The target is a CENP-V/GFA domain-containing protein from leotiomyceta.

Target sequence: MSSGHCLCGGVKVEVSGDPVAVVLRYCLDCRKTSGSTHGLNWVVPGDLVQLEGPSKTFTKLSKAGNPVTNTFCPTCGTTVFRDGPAAPGIKFVKAGIFDGPELLATIKPQGEIFVSRRPVWMSPIEGASQKKEMME

Starting binder sequence: SAAEEELLRFMRADAEKNDGKPDPPAVLRELFRIRRKFGLTNAEAFDLVVLIFQFFEQSMAELAARAQ

Predicted structure:
């Protein structure tokens, strides 16, 4: 069980199980939704994700034309996860919302995707799969 | 690879049984089974996750085309 919340605490997310993958994604949309050089995502079966509180959604078409819906706190702006029909039944949870030390100590990303957009001053994660692009 | 082929066979059979629509919980259970069976490294397992999402995307596009 991993629990997290948005910056103001109004939107809460619980994940009742393990992610099927943990990935860094360097695409431009991930940069914007994370406010960073990349997004850090837990790939989670959607039925293991519990959402509470006053959230809102924003849907944008991916480069491949698939709707991608971001769920966020309208008060503080924190994005908590995204999903869409291209990956039915899956949520991509922004791992930075989790408060516990396990994100930092135990679960290392298994892959990095869109690595052509990785800043030149960042090194690849040792042992992680490196993908130039991945369809959205 | 043999793991990729086994996963693809499962996903095709699963979608066919569900009128072309994948069953993500079933596919994810099969992913964990295949990881154990073949003793996959983290990188190899991540490649299977990529394959799953490619398959889901293709399946949903085919279903949308059928609905036209």
């Amino acid at each position: 069980m991993s629990s997290g919340h948005c910056l103001c605490g109004g939107v809460k997310v619980e994940v009742s199980g393990d992610p099927v993958a943990v990935v860094l994604r360097y695409c431009l949309d991930c940069r914007k939704t994370s406010g960073s050089t990349h997004g850090l995502n837990w790939v989670v079966p959607g039925d293991l994700v519990q959402l509470e509180g006053p959230s809102k959604t924003f849907t944008k078409l991916s480069k491949a034309g698939n709707p991608v819906t971001n769920t966020f706190c309208p008060t503080c702006g924190t994005t908590v996860f995204r999903d869409g029909p291209a990956a039915p039944g899956i949520k991509f949870v922004k791992a930075g919302i989790f408060d516990g030390p396990e994100l930092l100590a135990t679960i290392k990303p298994q892959g990095e995707i869109f690595v052509s957009r990785r800043p030149v001053w960042m090194s690849p994660i040792e042992g992680a799969s490196q993908k130039k692009e991945m369809m959205e | 690879s043999a793991a990729e082929e086994e996963l693809l066979r499962f996903m095709r059979a699963d979608a066919e049984k569900n009128d072309g629509k994948p069953d993500p919980p079933a596919v994810l259970r099969e992913l964990f089974r295949i990881r154990r069976k073949f003793g996959l490294t983290n990188a190899e397992a991540f490649d299977l996750v990529v394959l799953i999402f490619q398959f889901f995307e293709q399946s949903m596009a085919e279903l949308a085309a059928r609905a036209q």

All structures and outcomes here are computed predictions, and none has been tested experimentally.

Trial 1 changes the starting binder in helices 2 and 3. Predicted affinity following R35M/E57S turns out lower. Both substitutions remove a charge, but neither design can be placed reliably on the target, so contacts cannot explain the decline.

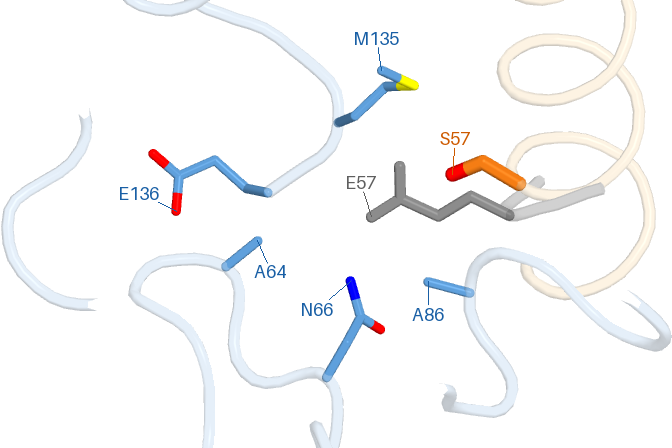
E57S is shown with target Ala64, Asn66, Ala86, Met135 and Glu136, with the old side chain gray, the new one orange and target residues blue. Only one of the repeated predictions is pictured each time, with dashes for its possible hydrogen bonds; the text counts only contacts that most of the models share.

In trial 2, owing to R35V/D47L, the modelled complex weakens. Two charged binder residues become hydrophobic, again without a dependable binding mode to interpret. The start remains the current lead.

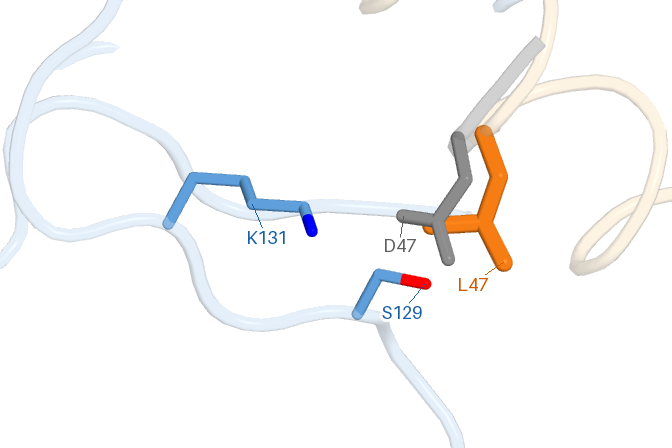
D47L is shown with target Ser129 and Lys131.

For the binder carrying R35M/F56I in trial 3, predicted association is disfavored relative to the current lead. Its placement is still uncertain. Every pair so far removes binder Arg35, but always alongside another substitution, so that loss cannot be singled out.

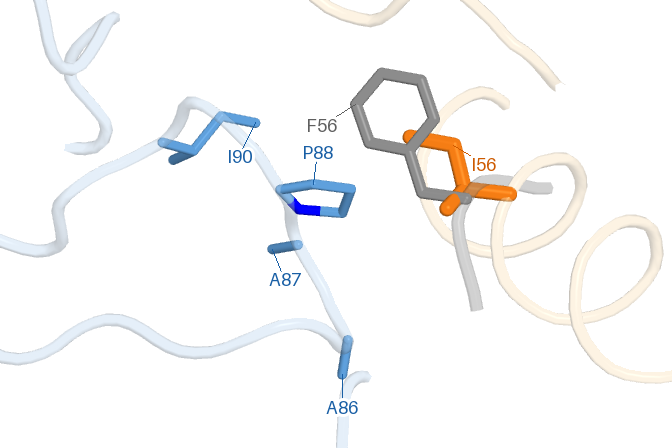
F56I is shown with target Ala86, Ala87, Pro88 and Ile90.

In trial 4, predicted affinity following L28Y/F53P is about unchanged, and the start is kept. Proline tends to disrupt the middle of a helix, which is where it lands in helix 3, but there is no reliable complex to inspect.

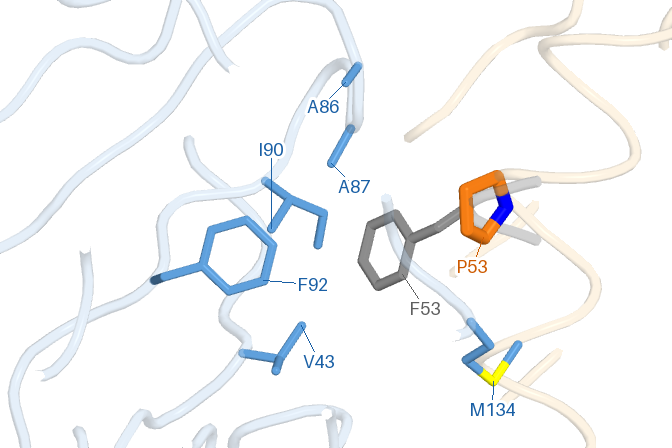
F53P is shown with target Val43, Ala87, Ile90, Phe92 and Met134.

In trial 5, owing to L28Y/A45Q, the modelled complex strengthens greatly, and this variant becomes the current lead. The binder now takes up a well-defined position. Its Tyr28, in helix 2, rests against target Val20, Pro45, Gly89 and Ile90 and hydrogen-bonds to the backbone of target Pro88, which a leucine side chain cannot do. In helix 3, binder Gln45 hydrogen-bonds to target Gln110. Both may contribute, and Pro53 may have masked a benefit of tyrosine in trial 4.

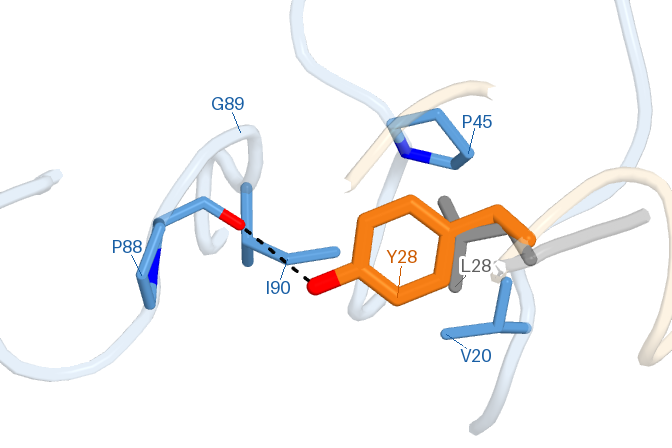
L28Y is shown with target Val20, Pro45, Pro88, Gly89 and Ile90.

For the binder carrying Y28V/F46H in trial 6, predicted association is strongly disfavored, and the defined binding mode disappears. Valine lacks the reach and hydroxyl of Tyr28. Histidine brings polarity to helix 3 where Phe46 covered a largely nonpolar patch: target Ala21, Val23, Gln110, Gly111, Ile113, Ser129 and Met134. Either loss could be responsible.

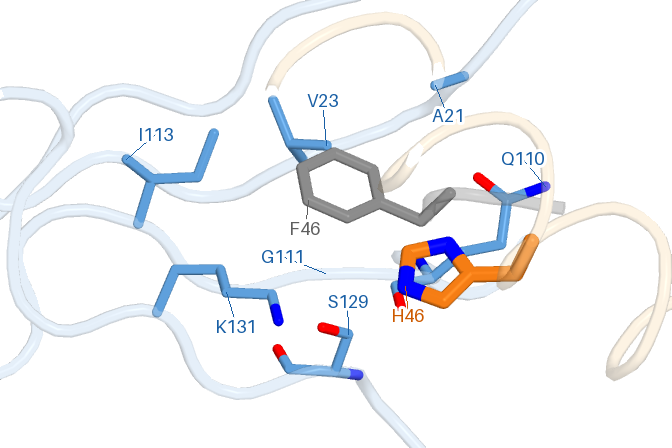
F46H is shown with target Ala21, Val23, Gln110, Ile113 and Ser129.

In trial 7, computed affinity following Q45A/A64E turns out lower. Binder Ala45 cannot keep the hydrogen bond to target Gln110, and binder Tyr28 also loses its bond to target Pro88. Position 64, late in helix 3, makes no lasting contact as either residue. Losing Gln45 is therefore the likelier cause.

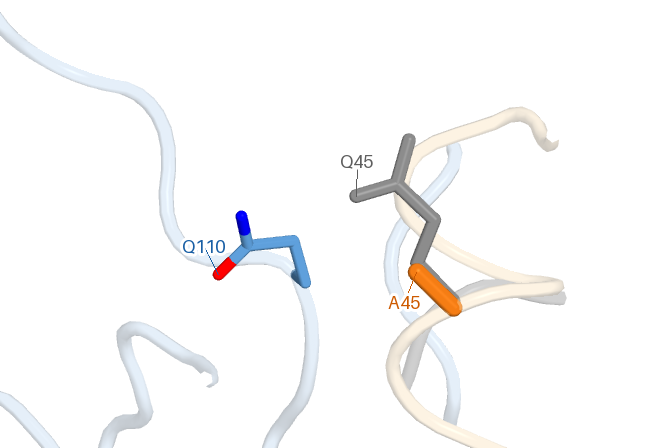
Q45A is shown with target Gln110.

In trial 8, owing to G39P/N42P, the predicted complex strengthens, and both prolines join the current lead. The contacts do not explain this: binder loop position 39 still has no persistent partner, and position 42 lies against target Gln110 as before. Proline restricts the backbone and often suits a helix's first turn, so the pair may steady the loop and the start of helix 3.

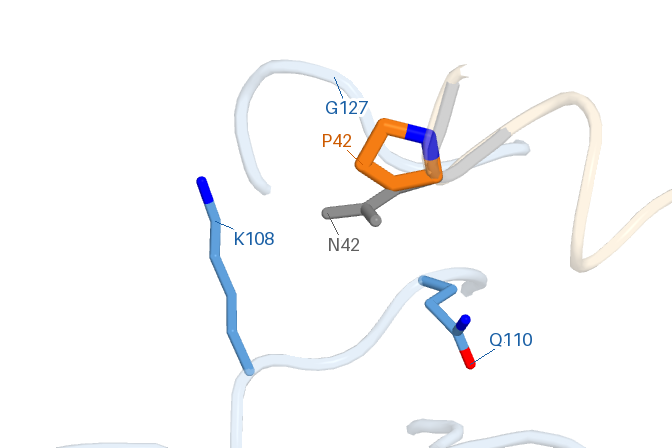
N42P is shown with target Lys108, Gln110 and Gly127.

For the binder carrying Y28F/P42N in trial 9, modelled association is less favorable than for the current lead. Phe28 still meets target Val20, Pro45 and Ile90, but loses Gly89 and, lacking a hydroxyl, the bond to Pro88. Binder Asn42 still touches target Gln110, although binder Gln45 no longer bonds to it. Some new packing elsewhere does not compensate. The hydroxyl, the proline or both seem to matter.

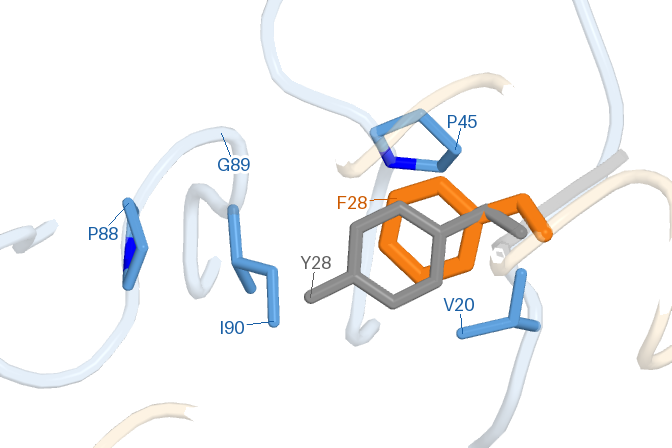
Y28F is shown with target Val20, Pro45, Pro88, Gly89 and Ile90.

In trial 10, predicted affinity following P42L/V49I is lower. Binder Leu42 reaches target Lys108 as well as Gln110, while Ile49 in helix 3 meets target Val20 just as valine did. Binder Asp47 loses its hydrogen bond to target Ser129. The added bulk apparently cannot make up for that bond or for proline's rigidity.

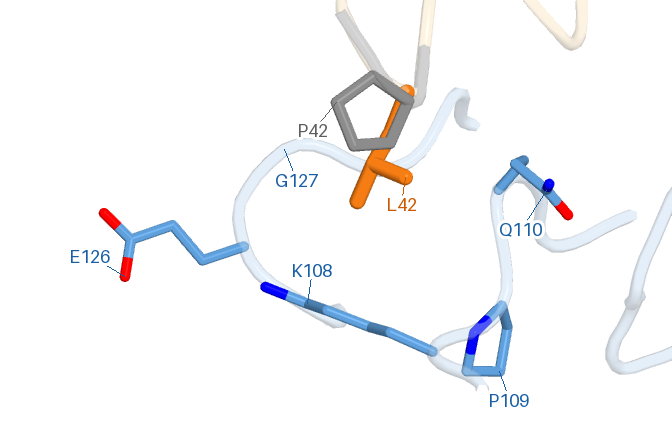
P42L is shown with target Lys108, Pro109, Gln110, Glu126 and Gly127.

In trial 11, owing to P42T/F46T, the computed complex weakens. Binder Thr42 keeps the contact with target Gln110, but Thr46 only grazes target Gln110 and Ser129, giving up the ring's contacts with Ala21, Val23 and Ile113. The hydrogen bond from binder Gln45 also goes. Vacating the hydrophobic patch is a plausible cause, though the proline is lost too.

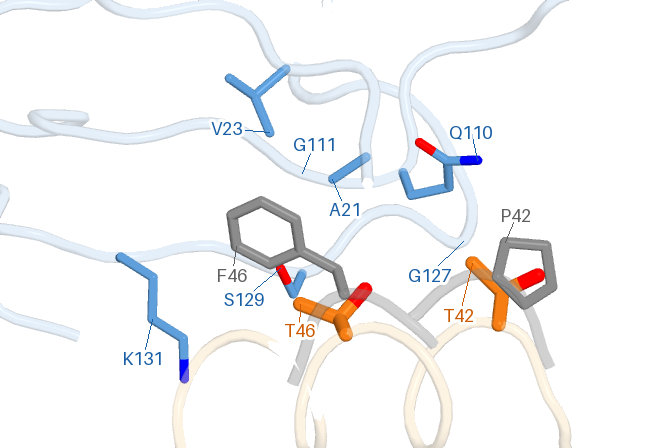
P42T/F46T is shown with target Ala21, Val23, Gln110, Gly127 and Ser129.

For the binder carrying F53V/M60Y in trial 12, predicted association is strongly disfavored. Phe53, in helix 3, spans target Val43, Ala87, Ile90, Met134 and Met135, whereas valine reaches only Met135. Farther along that helix, Tyr60 settles against target Pro88, which methionine merely brushed. That gain seems small beside the loss of a second broad aromatic anchor.

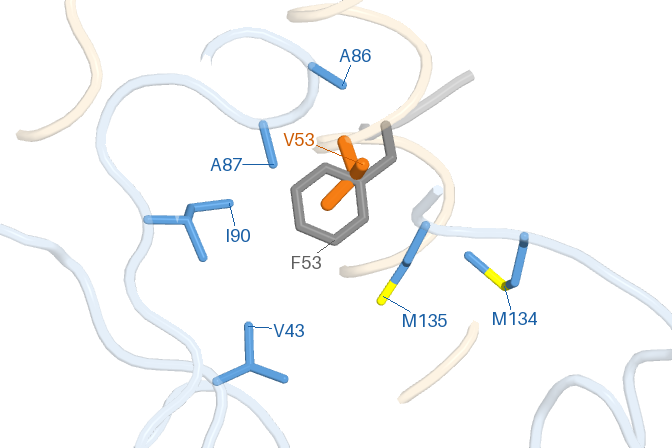
F53V is shown with target Val43, Ala87, Ile90, Met134 and Met135.

In trial 13, predicted affinity following P42R/D47N is about the same, so the current lead stays. Binder Arg42 adds hydrogen bonds to the backbone of target Pro109 and Glu126, but brings its positive charge near target Lys108. Binder Asn47 keeps the bond to target Ser129 and replaces the salt bridge to Lys131 with a hydrogen bond. Gains and costs may cancel.

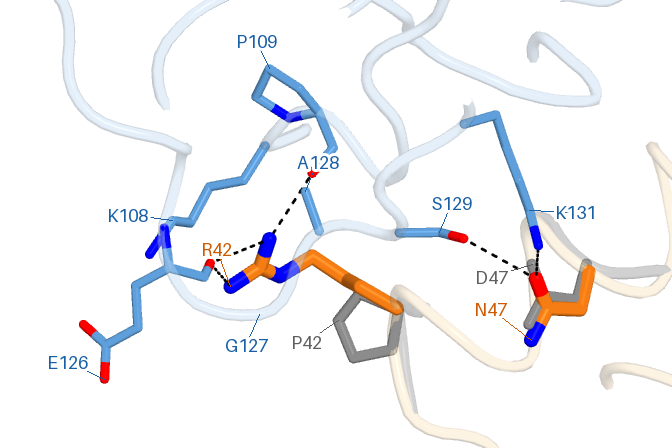
P42R/D47N is shown with target Lys108, Pro109, Glu126, Ser129 and Lys131.

In trial 14, owing to K21F/R35Y, the modelled complex strengthens, and the pair is carried into the current lead. In a binder loop, Phe21 lies against target Pro88, where lysine had no stable contact. In helix 2, Tyr35 preserves the hydrogen bond arginine made to the backbone of target Val20 and adds packing against that residue. Binder Phe53 also gains target Phe92, while binder Tyr28 loses target Val20. Either new ring could help by covering nonpolar surface.

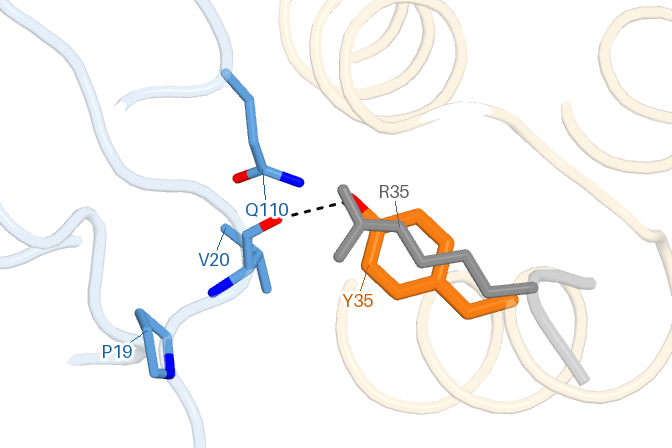
R35Y is shown with target Pro19, Val20 and Gln110.

For the binder carrying F46W/F56W in trial 15, computed association is disfavored relative to the current lead. Trp46 retains the phenylalanine's partners and adds target Met134, and Trp56, also in helix 3, stays on target Pro88. These contacts do not account for the decline, though the larger rings may fit less comfortably.

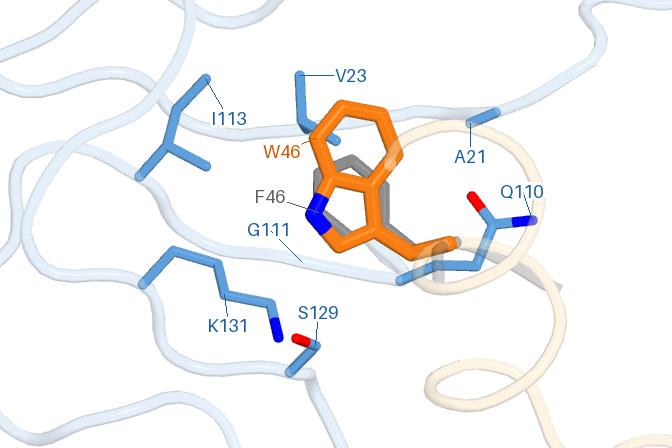
F46W is shown with target Ala21, Val23, Gln110, Ile113 and Ser129.

In trial 16, predicted affinity following Y35A/F46D turns out far lower, and the binder can no longer be placed with confidence. Alanine cannot reproduce the tyrosine's packing or hydrogen bond at target Val20. Aspartate would put a charge against target Ala21, Val23 and Ile113, where shedding its water is probably costly.

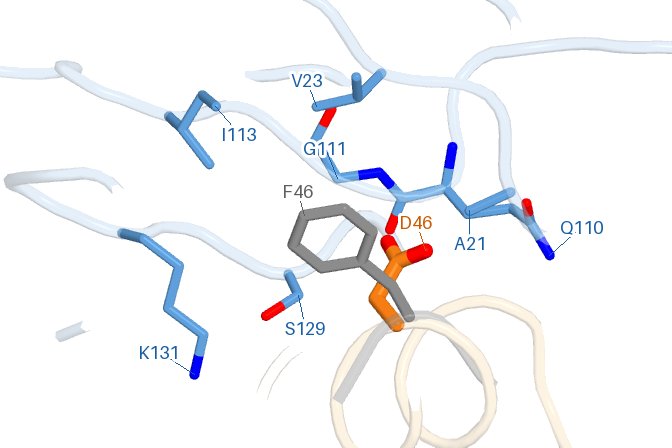
F46D, laid onto the earlier design's pose, is shown with target Ala21, Val23, Gln110 and Ile113.

In trial 17, owing to Y35W/P42S, the predicted complex weakens. Binder Trp35 still touches target Val20 but loses the backbone hydrogen bond, and binder Ser42 hardly reaches target Gln110. Binder Phe53 also loses target Phe92 and Met134. A ring alone may be insufficient at position 35, although removing the proline could equally be the cause.

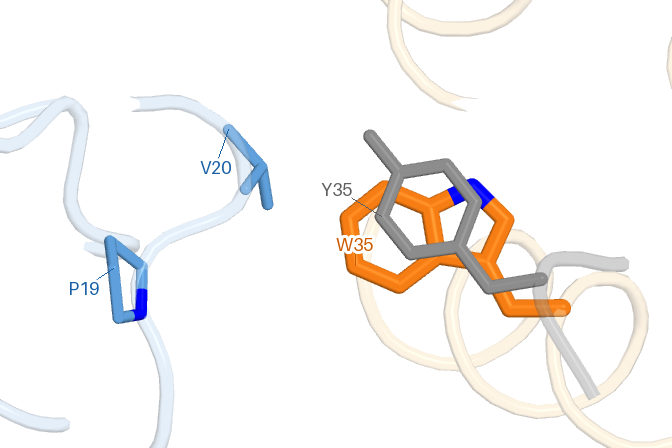
Y35W is shown with target Pro19 and Val20.

For the binder carrying P25D/F56Y in trial 18, predicted association is on par with the current lead, which is retained. Early in helix 2, Asp25 sets a like charge near the target's Asp47, which proline only skimmed. Binder Tyr56 keeps the contact with target Pro88. Binder Tyr28 loses its hydrogen bond but regains target Val20, and other new packing may help offset the costs.

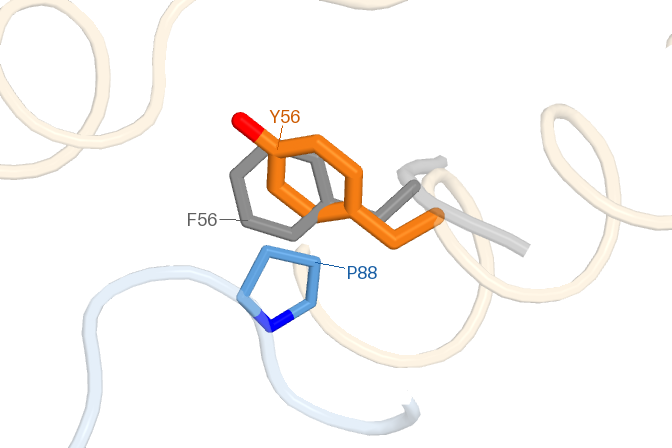
F56Y is shown with target Pro88.

The best design overall comes from trial 14. It carries K21F/L28Y/R35Y/G39P/N42P/A45Q and is predicted to bind far better than the start, with a confidently modelled interface.

Final binder sequence: SAAEEELLRFMRADAEKNDGFPDPPAVYRELFRIYRKFPLTPAEQFDLVVLIFQFFEQSMAELAARAQ

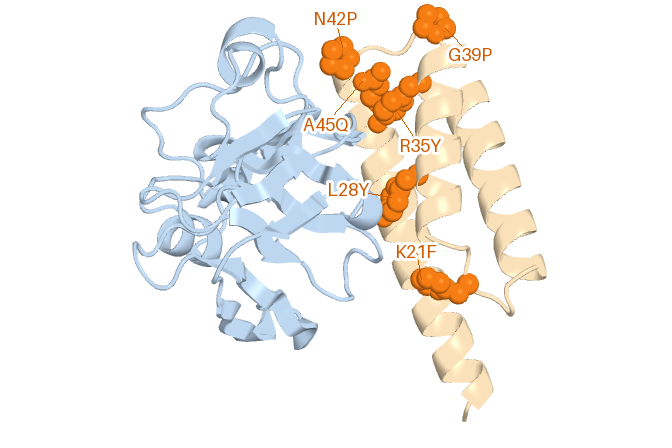
The final complex is shown with the target pale blue, the binder pale orange and side chains that differ from the start as orange spheres.

The predictions favor a binder that covers this target's nonpolar patches with well-sized aromatic rings. Binder Phe46 sits over target Ala21, Val23 and Ile113, and binder Phe53 over target Ile90, Phe92, Met134 and Met135. Tyrosines at binder positions 28 and 35 combine packing with hydrogen bonds to the target backbone at Pro88 and Val20, respectively, while rings at positions 21 and 56 rest on target Pro88.

Around this core, the favored design pairs binder Gln45 with target Gln110 and binder Asp47 with target Ser129 and Lys131, and has prolines at positions 39 and 42 leading into helix 3. Because substitutions come in pairs, each single-position preference is an inference. With that caution, the predictions argue against small or polar residues at position 46, shrinking positions 28, 35 or 53, removing the tyrosine hydroxyls, and enlarging the rings at 35, 46 and 56 to tryptophan.